# Fitting a minibinder to YisN

A leucine on a strand of YisN, an uncharacterized protein from Bacillus subtilis, lies at the middle of this binding site, with hydrophobic neighbors beside it and charged residues around the rim. The binder is a helical protein of 94 residues. Every structure and outcome here is a computed prediction, untested by experiment.

Target sequence: MKKKETAWMKRKQLLYTEERKWEYGTILIEDGICLIENGEGDILLADSLQHSPIWIHHKGKWEQAGFQDKLVLACGAENISLSGGERIRYEKSVKRPLMALLDSLDDETFLAFLQHLHSFGLSVFDCVFSYNKGVFSNTSAGQGVSFYHFSNDTAQCAMQHHYNYSSEGTGDRFEWTASNGKRSIMYTAVQRGRK

Starting binder: SSAGLTPPELIYQESFVLKVLLMLVRRMKSVDDMIDQVEFLIQKYKYNESLRKFLEEVKQELEEHEDDPGIKQVIIEQLEKKVAEVEKKVEGLN

Co-folded model of the target and the binder:
């Protein structure tokens, strides 16, 4: 029996082939709470990563670890008591706004989106923030722009997503500007969300 | 889980979690990241009904106003008010 994959399932498989990226951070302990400050200066609860592998830099190397207690990491046969300042890393996740955008694309546009990022040496996991400039709360708010910034050690790219869900159905425009000065424009065909 | 906690212990838990969230929101830059952390807290503390319901309200407000530049300050003020309310309940416990 063959499990019939939907377009959504195929997309999930394509995302798994993306090169995973690391987010680096430092342990902070405030009022007995274990926090992580990442390289972008954002703060998150360390506990919120309990479903993701975490690595700690310990004795000159990166070792996979897991929380045993509020302030204790198990690392192999050793337990490490956290005091703050420890270097850790974890796998980046696809930012929620970007994931929502990707879920909204038809299959052809989704693949083209991934291929554009790859041509710049970037992946969906390199999205470091997103920003929607055009917050529209009424039905005519079928138009707007969202901004995405992608960054890794070797490349950066700003992407503007000009969306238009109006009755015209003219499609969306993705404008890419890479750190090397290259620009590219990609349009959704009339196929985006049309059926 | 909050299963088996006494009413005073649920109040202490609510106070603690709200103070942690307030500290996070004050230091965070991204509304999207705030939503992710609030969702985590909702799941972790889902059996603390008072806390869960309030966190769901916070999450919904963040999602509905994600692109509003003033939303962070609105949430901070909402959290400060709720923390003050819950802290009065804590002070009433002996």
């Amino acid at each position: 029996m063959k499990k019939k994959e939907t377009a959504w399932m195929k997309r999930k498989q394509l995302l798994y082939t993306e090169e995973r990226k690391w987010e680096y951070g430092t342990i902070l302990i405030e009022d007995g709470i274990c926090l992580i400050e990442n390289g972008e200066g954002d703060i998150l609860l360390a506990d919120s990563l309990q479903h993701s592998p975490i690595w700690i830099h310990h004795k000159g190397k990166w070792e996979q670890a897991g929380f045993q207690d509020k302030l204790v990491l198990a690392c192999g046969a050793e337990n490490i008591s956290l005091s703050g300042g420890e270097r850790i890393r974890y796998e980046k996740s696809v930012k929620r706004p970007l994931m929502a955008l990707l879920d909204s694309l038809d299959d052809e546009t989704f693949l083209a989106f991934l291929q554009h990022l790859h041509s710049f040496g970037l992946s969906v996991f390199d999205c470091v923030f997103s920003y929607n400039k055009g917050v529209f709360s009424n039905t005519s708010a079928g138009q707007g722009v969202s901004f995405y910034h992608f960054s890794n050690d070797t490349a950066q790219c700003a992407m503007q997503h000009h969306y238009n869900y109006s009755s015209e159905g003219t499609g969306d425009r993705f404008e890419w500007t890479a750190s090397n000065g290259k620009r590219s424009i990609m349009y959704t065909a009339v196929q985006r969300g049309r059926k | 889980s909050s299963a088996g906690l006494t009413p005073p212990e649920l109040i202490y838990q609510e106070s603690f979690v709200l103070k942690v969230l307030l500290m996070l929101v004050r230091r965070m830059k991204s509304v999207d990241d705030m939503i992710d952390q609030v969702e985590f807290l909702i799941q972790k503390y889902k059996y603390n009904e008072s806390l869960r319901k309030f966190l769901e309200e916070v999450k919904q407000e963040l999602e509905e106003h994600e692109d509003d530049p003033g939303i962070k300050q609105v949430i901070i003020e909402q959290l400060e008010k709720k923390v003050a309310e819950v802290e009065k309940k804590v002070e009433g416990l002996n």

That leucine, target L45, meets binder L24, Q37, F40 and L41. Nearby, binder F16 and V20 cover target I33. Each design below alters the parent sequence, meaning the best one so far.

## 1. D32I, Q37N and L41I

What happens when helix 2 takes D32I, Q37N and L41I?

Result: Predicted binding is far weaker, and the parent sequence stays. In the parent, binder D32 pairs with target R96, L41 rests on target L45, and Q37 hydrogen-bonds to target S48 and the L45 backbone. The shorter asparagine may not reach those partners, but the new binder cannot be placed reliably, and no single change can be blamed.

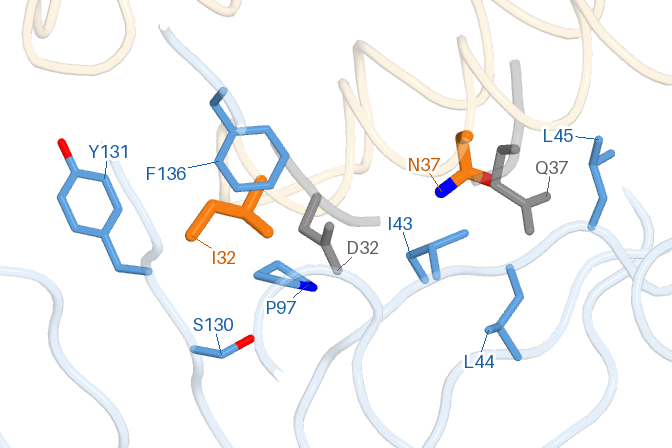
D32I and Q37N, with old side chains gray, new ones orange, and target residues including L44, L45 and P97 blue. Throughout, dashed lines are the polar contacts of just the one model drawn; a bond that most other predictions lack is treated as absent in the text.

## 2. D32E and E66R

How does D32E in helix 2 fare alongside E66R in a loop?

Result: Predicted binding is about the same, so neither change is kept. Binder residue 32 trades its salt bridge with target R96 for packing against P97, while R66 reaches target F136. Binder E63 now pairs with R96, which may compensate.

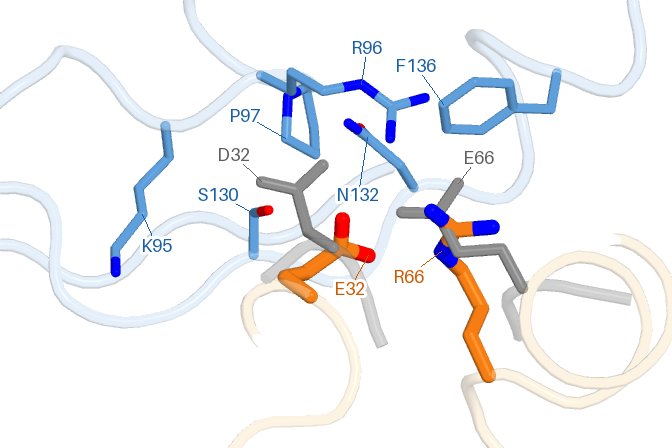
D32E and E66R near target R96, P97 and F136.

## 3. V20N and F40N

What do V20N in helix 1 and F40N in helix 2 do?

Result: They are predicted to weaken binding greatly and are dropped. Binder V20 covers target I33 in the parent, and F40 lies across target L45, D47 and S48. No dependable arrangement emerges for the new complex; small polar amides are probably poor covers for hydrophobic surface.

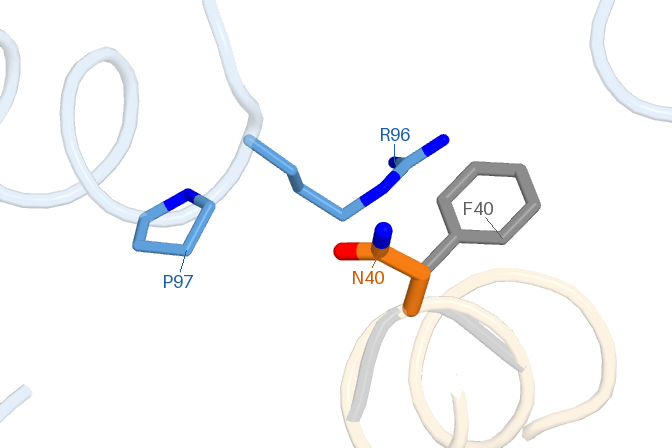
F40N with target R96 and P97, the old binder overlaid on the new pose.

## 4. D33N, K59R and D67Y

What follows from D33N in helix 2, K59R in helix 3 and D67Y in a loop?

Result: Predicted binding is far stronger, and this becomes the parent sequence. Binder D33 pairs with target K95 but sits beside the similarly charged D42. Neutral N33 instead hydrogen-bonds to target D42 and the I43 backbone.

Where binder D67 only grazes target N132, Y67 lies against F129 and bonds to the S130 backbone. Binder R59 comes near the positive target R96, an unlikely source of benefit. Relieved repulsion and added aromatic packing plausibly explain the gain, though no change is isolated.

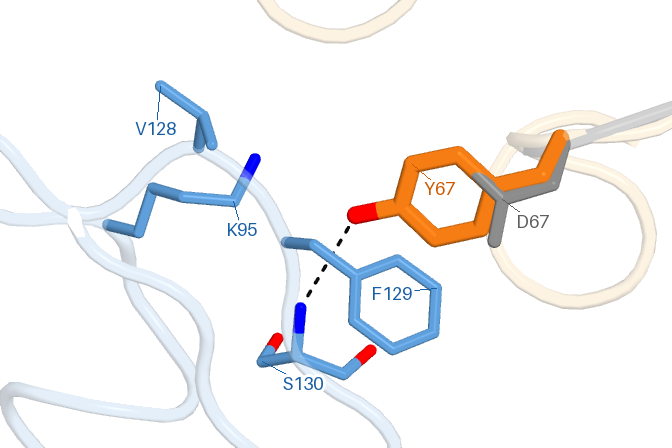
D67Y with target K95, V128, F129 and S130, the old binder overlaid on the new pose.

## 5. R27L, F40H and Y67F

Suppose R27L in helix 1 joins F40H and Y67F: what then?

Result: Predicted binding hardly moves, and the parent stands. Binder L27 packs against target I43 in place of the arginine's salt bridge to E30. Binder H40 leaves target L45 but hydrogen-bonds to D47, and F67 settles on target Y131. The gains and losses appear to balance.

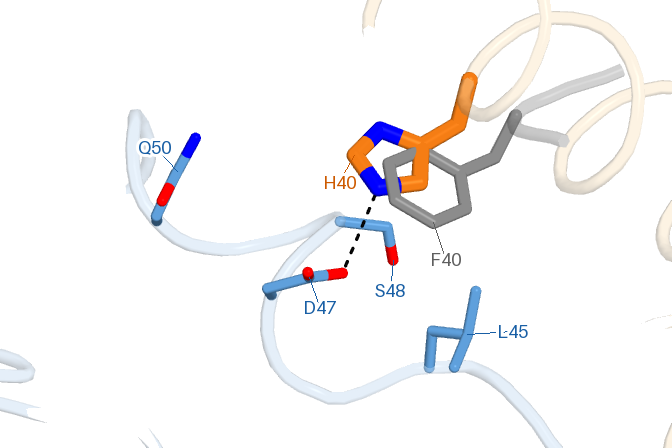
F40H beside target L45, D47, S48 and Q50.

## 6. K29H and N33R

Where do the loop change K29H and the helix 2 change N33R lead?

Result: Binding is predicted to stay much the same, and neither is adopted. Binder R33 forms salt bridges with target E23, E40 and D42, but lacks the asparagine's bond to the I43 backbone. Binder H29 keeps a backbone bond to target D42 while losing E40 and G41. New charge pairs may simply offset the lost contacts.

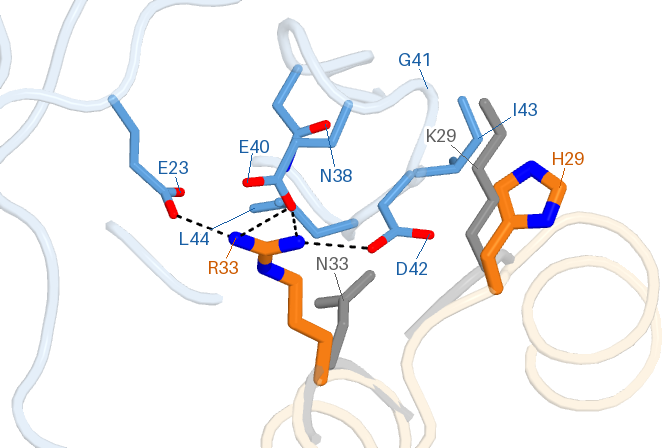
N33R and K29H among target E23, E40, G41, D42 and I43.

## 7. E49A and E61R

What should we expect from E49A and E61R in helix 3?

Result: The pair is predicted to strengthen binding slightly and is carried forward. Neither position holds a steady contact with the target before or after, so direct contacts do not explain this. Elsewhere, binder R27 gains packing with target I43, and binder I35 with target R96.

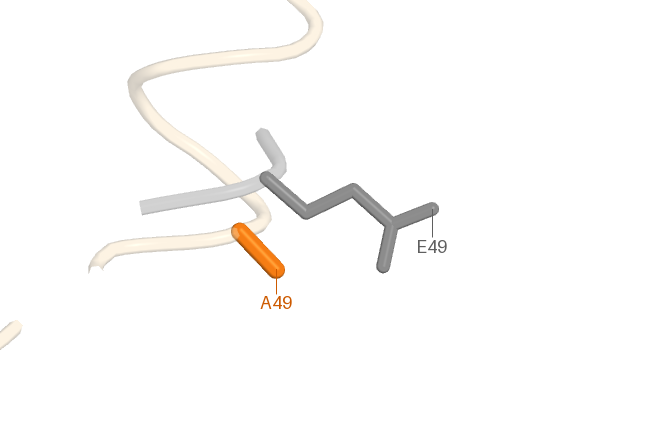
E49A, with no target residue close enough to draw.

## 8. R27N and D32Q

How does the interface respond to the amides of R27N and D32Q?

Result: Predicted binding is weaker, so the parent remains. In its model, binder R27 pairs with target E30 and binder D32 with target R96. N27 retains only packing against target I43, and Q32 merely brushes target K95, R96 and P97. Earlier designs tolerate losing either salt bridge, so the cost may come from losing both.

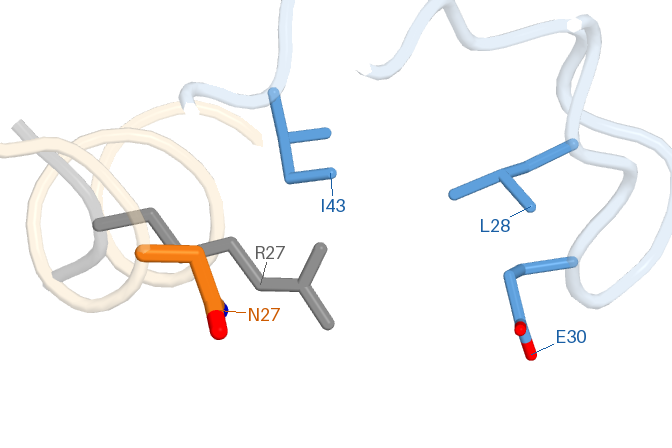
R27N near target L28, E30 and I43.

## 9. L24Y and L41F

What comes of L24Y in helix 1 with L41F in helix 2?

Result: Binding is predicted to weaken sharply, and both are discarded. Both binder leucines sit against target L45, with L24 also touching I43. Aromatic rings may be too bulky here, although the new complex is too uncertain to show it.

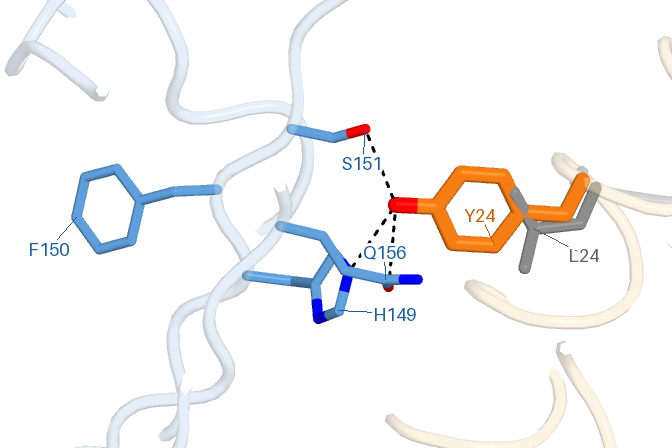
L24Y with target H149, F150, S151 and Q156, the old binder overlaid on the new pose.

## 10. L24V and Q37F

And if the changes are L24V and Q37F?

Result: Predicted binding is much weaker, leaving the parent in place. The binder has no trustworthy position on the target. Valine may fall short of target I43 and L45, and a phenylalanine side chain cannot supply the glutamine's hydrogen bonds to target S48 and the L45 backbone.

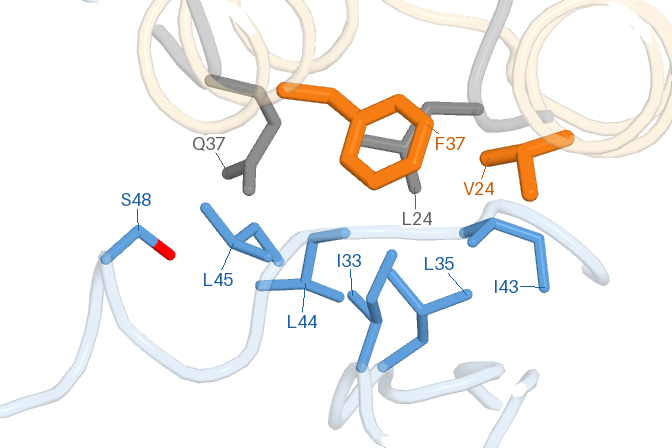
Q37F and L24V with target I33, L35, I43, L44, L45 and S48.

## 11. N33D and Y67D

What happens when N33D and Y67D restore the starting aspartates?

Result: This design is predicted to weaken binding and is set aside. Binder D33 again puts negative charge beside target D42 and loses the bond to the I43 backbone. Binder D67 still touches target Y131, N132 and K133, but loses the tyrosine's reach to F129 and S130. With R59 still present, this supports a role for N33, Y67 or both in design 4.

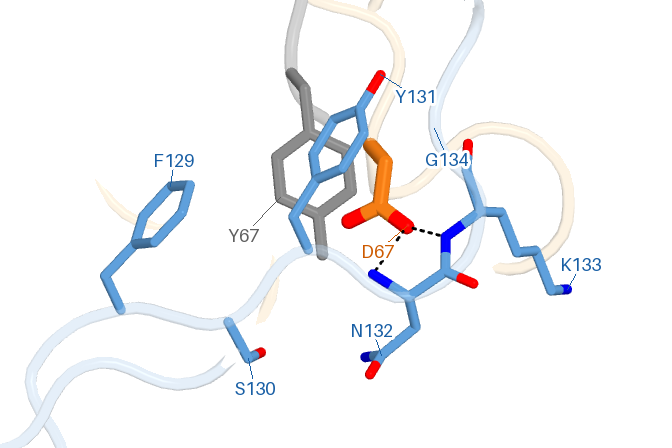
Y67D beside target residues F129 through G134.

## 12. I35E and F40I

How does helix 2 fare with I35E and F40I?

Result: Predicted binding weakens, and the parent is retained. Binder E35 replaces packing against target R96 with a backbone hydrogen bond, forming no salt bridge despite its charge. Binder I40 touches the same residues as F40, but binder Q37 loses target S48, and R27 switches from target E30 to E37. The branched side chain may fit less well than a flat ring, or the lost packing at 35 may matter.

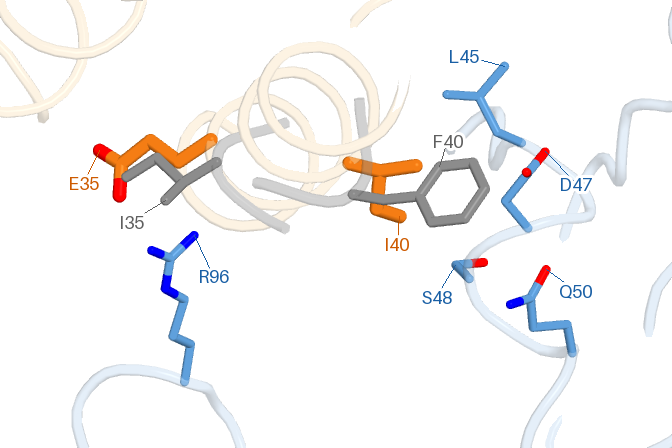
F40I and I35E with target L45, D47, S48 and R96.

## 13. T6S and E63L

What is the effect of T6S in a loop and E63L in helix 3?

Result: Predicted binding is stronger, giving a new parent sequence. Binder residue 6 has no lasting target contact in either form, nor does E63, and L63 only skims target R96. Binder N33 regains a hydrogen bond to target D42 while other contacts disappear, so the contacts offer no clear explanation.

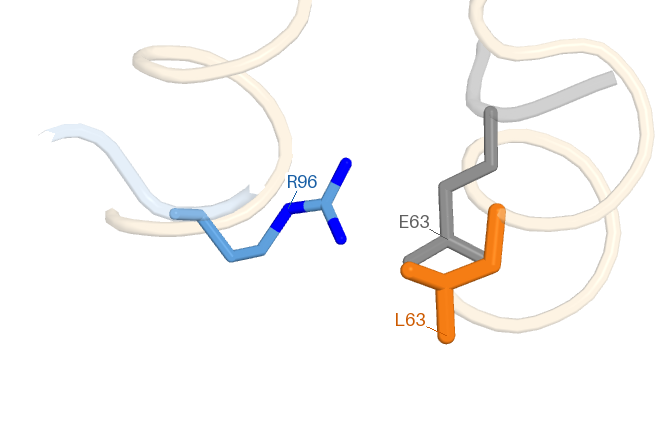
E63L near target R96.

## 14. M23V and Q37E

What about M23V in helix 1 together with Q37E?

Result: These changes are predicted to weaken binding greatly and are not kept. Binder M23 rests on target L35, whereas V23 just grazes E30. Binder E37 preserves the glutamine's contacts, but binder F16 leaves target I33. Lost hydrophobic packing, the cost of partly burying a charge, or both could be responsible.

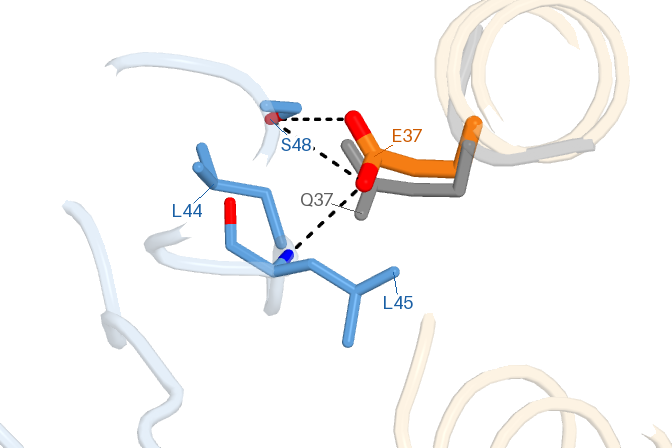
Q37E with target L44, L45 and S48.

## What YisN asks of a binder

Design 13 is the best overall, with far stronger predicted binding than the start. It carries T6S, D33N, E49A, K59R, E61R, E63L and D67Y.

Final binder: SSAGLSPPELIYQESFVLKVLLMLVRRMKSVDNMIDQVEFLIQKYKYNASLRKFLEEVRQRLLEHEYDPGIKQVIIEQLEKKVAEVEKKVEGLN

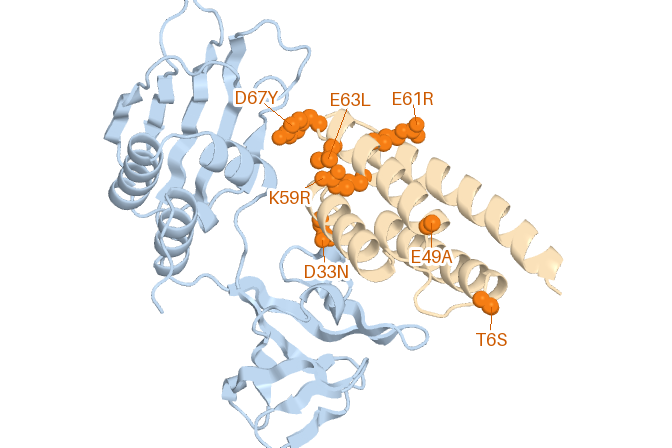
The final complex, with the target pale blue, the binder pale orange and side chains that differ from the start as orange spheres.

The predictions favor a hydrophobic center: binder F16 and V20 on target I33, M23 on target L35, and L24, F40 and L41 around target L45. Histidine appears tolerable at 40. They also favor glutamine at binder 37, bonding to target S48 and the L45 backbone; every design replacing it fares far worse, though always with other changes.

At the rim, the predictions favor asparagine or arginine at binder 33, facing target D42, and an aromatic ring at binder 67, near target Y131. They also favor keeping at least one of the salt bridges from binder R27 and D32 to target E30 and R96.

They argue against acidic residues at binder 33, 35, 37 and 67, small polar residues in the hydrophobic center, and reshaping the leucines at 24 and 41. Because the changes come in groups, each preference for a single position remains an inference.